How does an antibody grip a small domain where charged helical side chains sit beside alanine, glycine and a loop's exposed backbone? Burying such a surface means covering its nonpolar patches while replacing the hydrogen bonds its polar groups make with water. The target here is an HMA domain-containing protein, and the binder is an antibody Fv.

Target: MALFGSKKAITLSVEGMTCEHCEMKVRNALSGVNGVKKVVKVDRGGGVAVVSTNAKSEVTADALVQAVSDAGYTAKA

Starting antibody: VH: EVQLVQSGAEVKKPGSSVKVSCKASGGSFSYYSISWVRQAPGQGLEWMGGIFFYFGTPNYAQKFQGRVTITADESTSTAYMELSSLRSEDTAVYYCARNGNYIFDYDGSWGQGTLVTVSS VL: NFMLTQPHSVSESPGKTVTISCTRSSGSIGRYYVYWYQQRPGSAPTTVIYRNDERPSGVPDRFSGSIDSSSNSASLTISGLKTEDEADYYCQSVSFSTFSVVFGGGTKLTVL

Predicted starting complex, target first:
Amino acid sequence: MALFGSKKAITLSVEGMTCEHCEMKVRNALSGVNGVKKVVKVDRGGGVAVVSTNAKSEVTADALVQAVSDAGYTAKA
Amino acid sequence: EVQLVQSGAEVKKPGSSVKVSCKASGGSFSYYSISWVRQAPGQGLEWMGGIFFYFGTPNYAQKFQGRVTITADESTSTAYMELSSLRSEDTAVYYCARNGNYIFDYDGSWGQGTLVTVSS
Amino acid sequence: NFMLTQPHSVSESPGKTVTISCTRSSGSIGRYYVYWYQQRPGSAPTTVIYRNDERPSGVPDRFSGSIDSSSNSASLTISGLKTEDEADYYCQSVSFSTFSVVFGGGTKLTVL
């Protein structure tokens, strides 16, 4: 069996990303959050970020919002 | 797999600068970051800063802000760390280490280390 | 910013189990991934645990990592100790407010 259970994706709206550097800061912060498997997308044009979580993860949208805030940007679930 | 090869050992006078190189081979440099970590004799690991090659923007540890310059040349797959105003306390082995697409996710690739000795 | 505190040294006999702690001074240890590095004398560090509890290829399963939110600490556990495990061990975490990496002070493991 290649995978444990269903993967979950969490989508955030993200404000303040004005350049590729901003996107990479948000991507780096999200990728370091315990329970994040992959940062699927960070798109400053649409103001969104999408992460997939580990099958066993209890990572919350609040933890992801805090990580974006730690990086200096504003997010909502 | 990526190998990181650093420039050779250097002996420097106080007040001078040193520039250490770190050449990556085997793999794309475009989405990697290179961190610089030093270790004084008998001491622990100390992160100095890093650079994300795709965007060329360095991040520096607060302790080294103003004395360290980290640059990268994607065309040669080489990162550089320059430390200015050297003091005897800067005597250390300087390591480079590679992260995947994320600045803090080391994949286990470390350079061999570069001994920089600062002596009067 | 924050500090990671490790015991300066630990010792234990071959075949036994040792646990090395890594306590974060501010902010939650459990928010971001923790990494562990082994450094033998005269060598560059190598990764033994990444992303809290994962092992790179080639690292034996007697190395394990864990997080304890109540004590705000991470732990590296080495079971079935061998003399080749004698090394310095460092934990590492991050601050995204300053985009900086923080290492623990290091722990010298002696295998008696």

Nothing here is measured: the structures are predicted, and each mutation's effect is inferred from a computed assessment of the interface. HC and LC mark heavy- and light-chain residues, and those without a prefix belong to the target. Numbering is sequential along each chain. Every mutant is built on and compared with the working design, the best so far.

## HC 57, LC 31 and LC 94

What happens with alanine in place of HC Thr57 and isoleucine in place of both LC Arg31 and LC Val94? The mutant ranks worse, so the starting antibody stays. LC Ile31 keeps the backbone hydrogen bond with Asn34 but lacks arginine's salt bridge to Asp70 and contact with Gln66. LC Ser97 also loses its backbone bond with Asp70. HC Ala57 adds contact with Met24, while LC 94 has no stable target partner either way. No single mutation can be blamed.

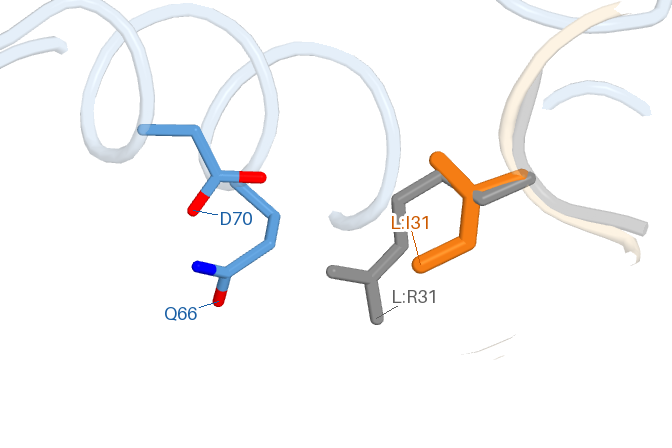
Isoleucine in place of LC Arg31 near Gln66 and Asp70, with the old side chain gray, the new one orange and target residues blue. Throughout, dashed lines are the polar contacts of just the one model drawn; a bond that most other predictions lack is treated as absent in the text.

## HC 55 and HC 103

How about tyrosine in place of HC Phe55 and leucine in place of HC Ile103? This pair ranks better and becomes the working design. The tyrosine rests against Glu20 and Met24 as phenylalanine did, the leucine has less contact with Asn28, and LC Ser97 loses its bond with Asp70. These contacts do not explain the gain.

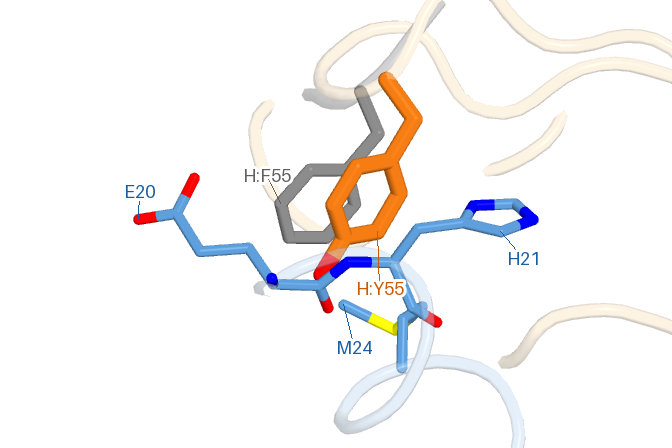
Tyrosine in place of HC Phe55, beside Glu20, His21 and Met24.

## HC 99, HC 101 and LC 31

What follows from glycine in place of HC Asn99, aspartate in place of HC Asn101 and asparagine in place of LC Arg31? The combination is computed to be favorable, and all three carry forward. HC Asp101 now brushes Arg27 as well as Asn28, possibly adding electrostatic attraction. HC 99 still has no lasting target contact, and HC Tyr102 gains Gly32. LC Asn31 keeps only the backbone bond with Asn34, so the Asp70 salt bridge appears dispensable here.

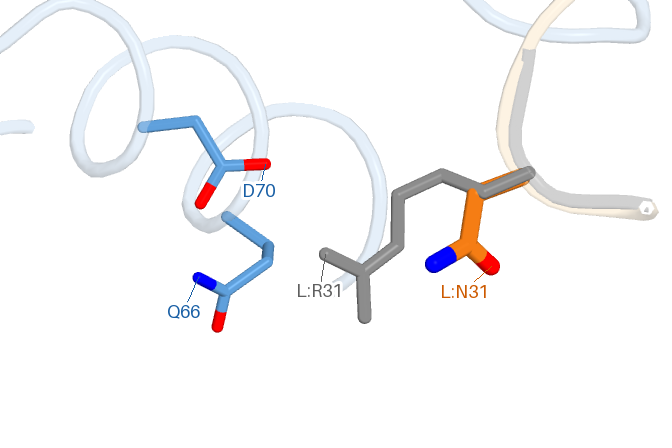
Asparagine in place of LC Arg31, near Gln66 and Asp70.

## HC 101, LC 96 and LC 99

What do asparagine in place of HC Asp101, histidine in place of LC Phe96 and aspartate in place of LC Phe99 do? They are expected to reduce affinity greatly. In the working design, LC Phe96 lies across Asn28, Ala29, Gly32, Asp70 and Ala71, whereas histidine only grazes Asp70. LC Asp99 trades packing against Met24, Lys25 and Asn28 for a salt bridge with Lys25, and HC Asn101 loses touch with Arg27. The new charge pair probably cannot repay the lost aromatic packing.

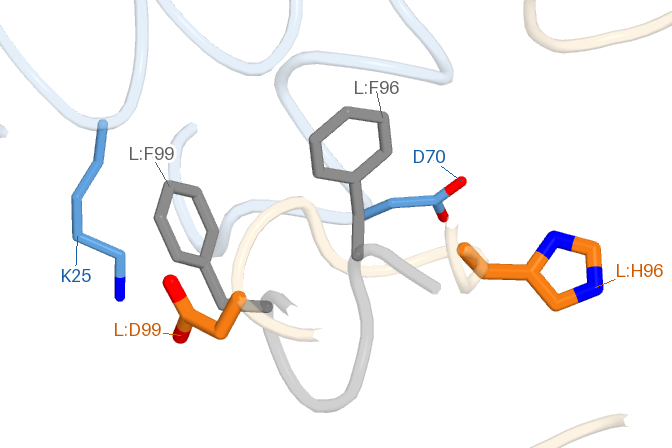
Histidine in place of LC Phe96 and aspartate in place of LC Phe99, near Lys25 and Asp70, with the old binder overlaid on the new pose.

## HC 103 and LC 96

How does the site respond to phenylalanine in place of HC Leu103 and tyrosine in place of LC Phe96? The mutant ranks far lower. LC Tyr96 hydrogen-bonds to the Asn28 backbone but gives up Gly32 and Ala71, suggesting that the hydroxyl shifts the ring. HC 103 also loses the bond its backbone makes to Asn28 in the working design, so either mutation could be responsible.

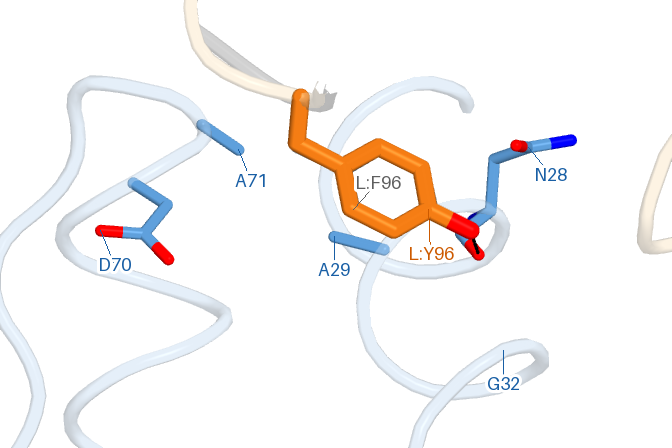
Tyrosine in place of LC Phe96, among Asn28, Ala29, Gly32, Asp70 and Ala71.

## LC 31 and LC 99

What about leucine in place of LC Asn31 and glutamine in place of LC Phe99? The pair is computed to be strongly unfavorable. Leucine keeps the Asn34 bond and adds contact with Ala63 and Gln66. Glutamine, however, retains only Lys25 of the ring's partners, and HC Leu103 loses its Asn28 bond. Those losses may outweigh the added packing.

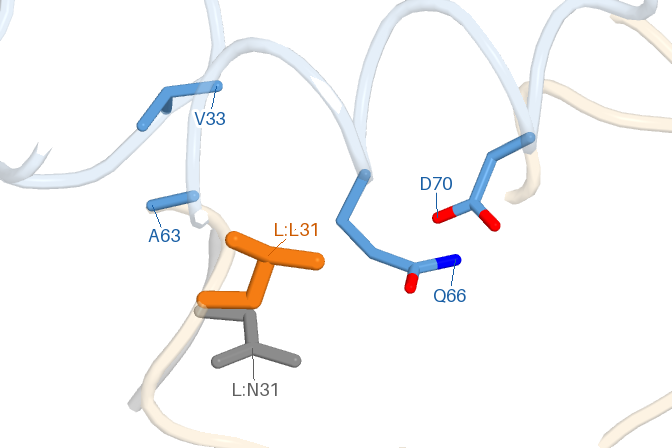
Leucine in place of LC Asn31, with Val33, Ala63, Gln66 and Asp70.

## HC 103 and LC 30

Where do glutamine in place of HC Leu103 and serine in place of LC Gly30 leave the design? It ranks much worse. Their backbones still bond to Asn28 and Asn34 respectively, and HC Phe52 gains Asn28, so the contacts offer no explanation. Glycine allows backbone angles that serine disfavors, making loop strain one possibility.

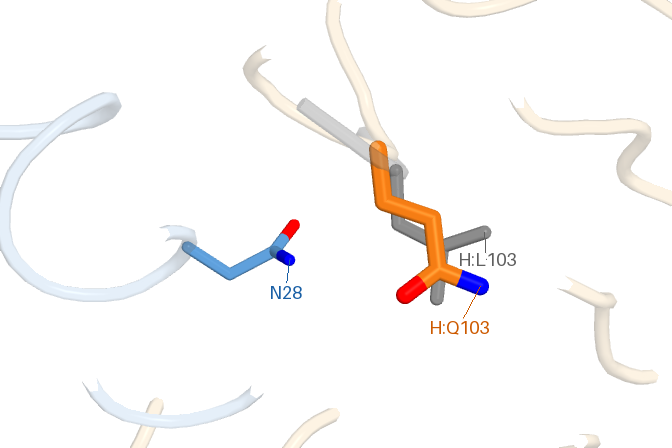
Glutamine in place of HC Leu103, beside Asn28.

## HC 101, LC 96 and LC 99 revisited

What comes of tyrosine in place of both HC Asp101 and LC Phe96, with glutamate in place of LC Phe99? These mutations are expected to reduce affinity sharply. LC Tyr96 packs against just Ala29 and Gly32, while LC Glu99 forms a salt bridge with Lys25 but leaves Met24 and Asn28. HC Tyr101 only skims Arg27, and HC Tyr102 exchanges Asn28 and Gly32 for Val39. Thinner coverage of this helix is a plausible cause.

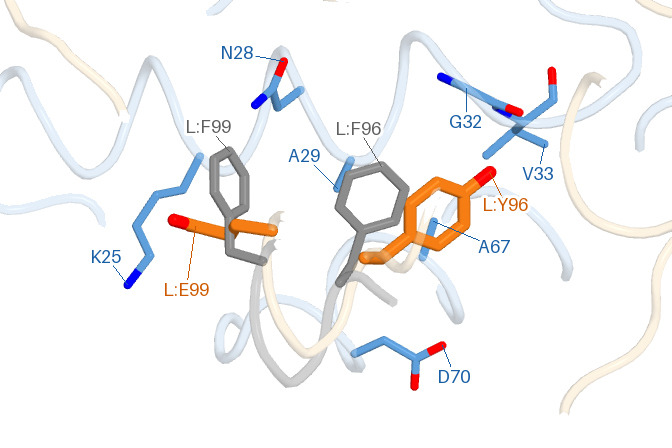
Tyrosine in place of LC Phe96 and glutamate in place of LC Phe99, with target residues including Lys25, Asn28, Ala29 and Gly32.

## HC 58, LC 33 and LC 96

How do asparagine in place of HC Pro58, phenylalanine in place of LC Tyr33 and lysine in place of LC Phe96 fare? The mutant ranks far worse, and its placement is too uncertain to read contacts from. In the working design, HC Pro58 only brushes His21, but LC Tyr33 hydrogen-bonds to Asn54 and the backbones of Gly35 and Val36. Removing its hydroxyl could be costly, as could placing a charge against Ala29 and Ala71.

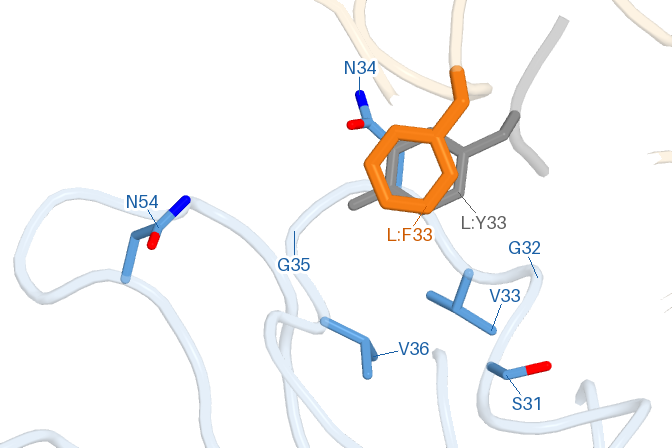
Phenylalanine in place of LC Tyr33, with Ser31 through Val36 and Asn54.

## LC 97 and LC 99

What is the effect of arginine in place of LC Ser97 and isoleucine in place of LC Phe99? It is computed to be highly unfavorable. The backbone bond from LC 97 to Asp70, present again in the working design, survives. Isoleucine reaches Lys25 but neither Met24 nor Asn28, which suggests that hydrophobicity without the ring's reach is insufficient, though the arginine may also contribute.

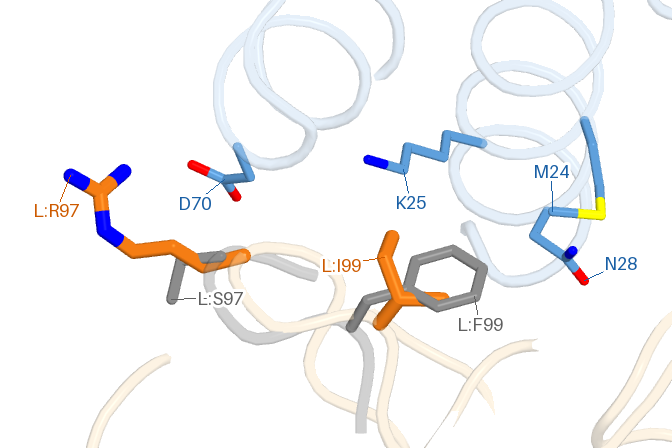
Isoleucine in place of LC Phe99 and arginine in place of LC Ser97, with Met24, Lys25, Asn28 and Asp70.

## LC 30 and LC 96

And tyrosine in place of LC Gly30, with serine in place of LC Phe96? This mutant ranks much lower. LC Tyr30 preserves the backbone bond to Asn34, but the small serine packs only against Ala29. LC Tyr32 loses Ala67 and its hydrogen bond to Asp70, and HC Leu103 loses its Asn28 bond, so the missing ring may also have been supporting its neighbors.

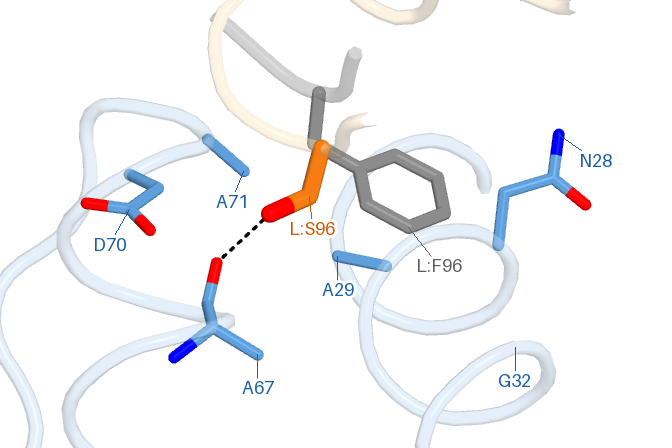
Serine in place of LC Phe96, among Asn28, Ala29, Gly32, Ala67, Asp70 and Ala71.

## HC 52, HC 101 and HC 102

What results from threonine in place of both HC Phe52 and HC Asp101, plus alanine in place of HC Tyr102? The ranking is about the same, and the working design stays. HC 52 lets go of Met24, HC Ala102 merely grazes Asn28 and Ser31, and HC 101 remains peripheral. Both LC Phe96 and LC Phe99 lose some packing too. In possible compensation, HC Tyr55 meets Glu23 and hydrogen-bonds to Arg27, while HC Phe104 settles against Asn28.

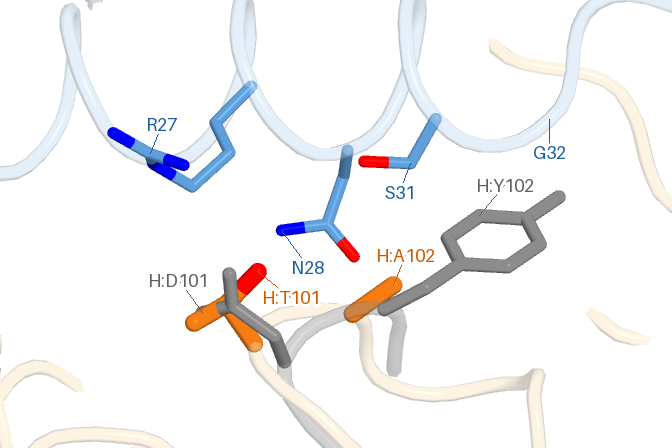
Alanine in place of HC Tyr102 and threonine in place of HC Asp101, near Arg27, Asn28, Ser31 and Gly32.

## LC 32, LC 33 and LC 99

How does the antibody fare with phenylalanine in place of both LC Tyr32 and LC Tyr33, and serine in place of LC Phe99? The set is expected to reduce affinity substantially, and no reliable arrangement of the complex emerges. Without hydroxyls, the LC 32 side chain cannot hydrogen-bond to Asp70, nor that of LC 33 to Gly35, Val36 and Asn54. The ring over Met24 and Lys25 disappears too, so the causes cannot be separated.

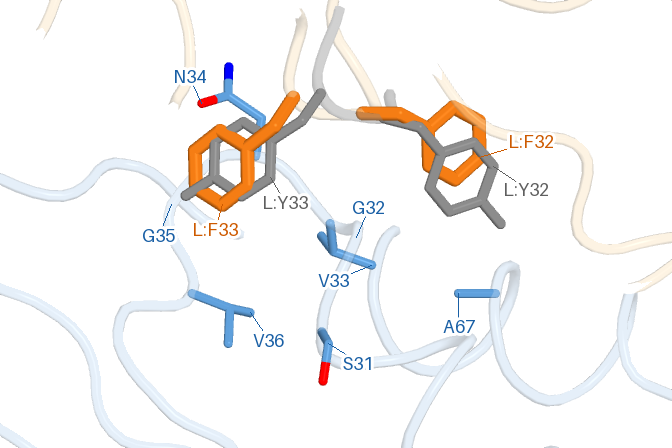
Phenylalanine in place of LC Tyr32 and LC Tyr33, with Ser31 through Val36 and Ala67.

## HC 101 and HC 103

What if asparagine stands in place of HC Asp101 and phenylalanine in place of HC Leu103? The design ranks far lower. HC 101 loses its light contact with Arg27 and Asn28, while HC Phe103 keeps the backbone bond to Asn28. HC Phe104 takes over Gly32 from HC Tyr102, hinting at a rearranged loop, but these shifts hardly explain so large a drop.

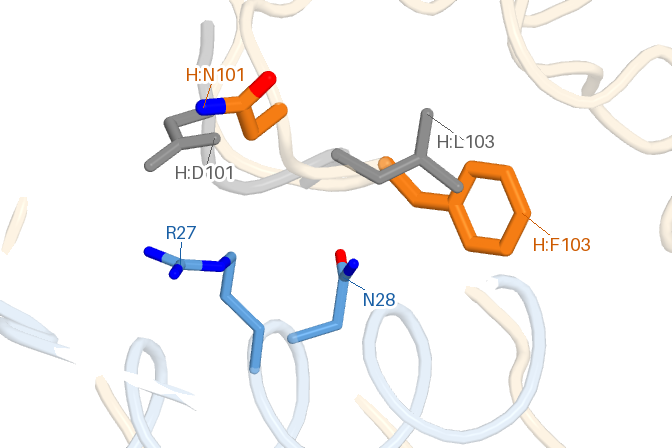
Phenylalanine in place of HC Leu103 and asparagine in place of HC Asp101, beside Arg27 and Asn28.

## HC 28, HC 101 and LC 95

What do threonine in place of HC Ser28, glutamate in place of HC Asp101 and aspartate in place of LC Ser95 bring? The mutant ranks roughly level and is not kept. The longer glutamate forms a salt bridge and a backbone hydrogen bond with Arg27, while the other two positions remain without steady target partners. Losses elsewhere, of Gly32 by HC Tyr102 and Asp70 by LC Phe96, may offset the new bonds.

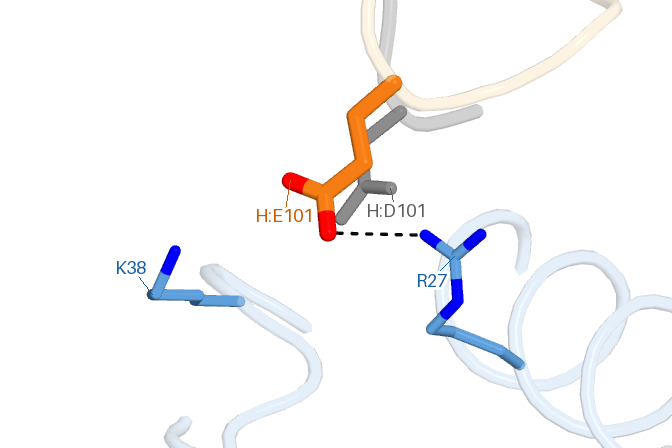
Glutamate in place of HC Asp101, with Arg27 and Lys38.

## What the predictions favor

The best design overall is the third mutant, which ranks far better than the start and has a confidently predicted interface. It carries HC Tyr55, HC Gly99, HC Asp101, HC Leu103 and LC Asn31, none of which was tested alone.

Its sequence: VH: EVQLVQSGAEVKKPGSSVKVSCKASGGSFSYYSISWVRQAPGQGLEWMGGIFFYYGTPNYAQKFQGRVTITADESTSTAYMELSSLRSEDTAVYYCARGGDYLFDYDGSWGQGTLVTVSS VL: NFMLTQPHSVSESPGKTVTISCTRSSGSIGNYYVYWYQQRPGSAPTTVIYRNDERPSGVPDRFSGSIDSSSNSASLTISGLKTEDEADYYCQSVSFSTFSVVFGGGTKLTVL

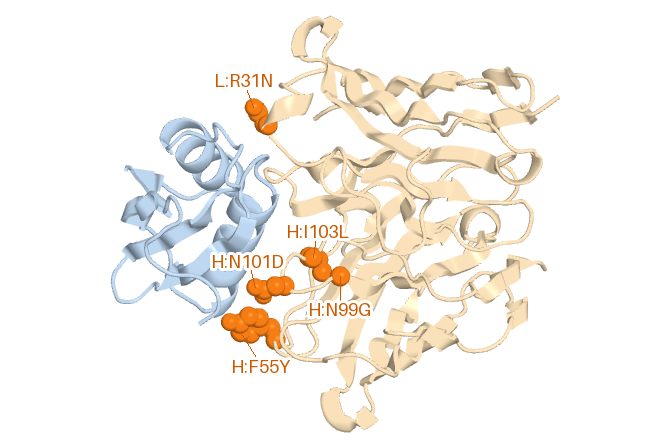
The final complex, with the target pale blue, the binder pale orange and side chains that differ from the start as orange spheres.

The predictions favor aromatic coverage of the target's helices and hydrogen bonds along its loop. That means phenylalanine at LC 96, over Ala29, Gly32 and Ala71, and at LC 99, across Met24, Lys25 and Asn28. Every mutant replacing either ranks far worse, though always alongside other mutations. Tyrosines at LC 32 and LC 33 supply both packing and hydrogen bonds, while LC Gly30 and LC Asn31 hold Asn34 through their backbones.

On the heavy chain, the favored set includes tyrosine at HC 55 against Glu20 and Met24, and leucine at HC 103 beside Asn28. HC 52, HC 101 and HC 102 appear more tolerant. The predictions argue against phenylalanine or glutamine at HC 103, against stripping the hydroxyls from LC Tyr32 and LC Tyr33, and against trading the ring at LC 99 for a salt bridge.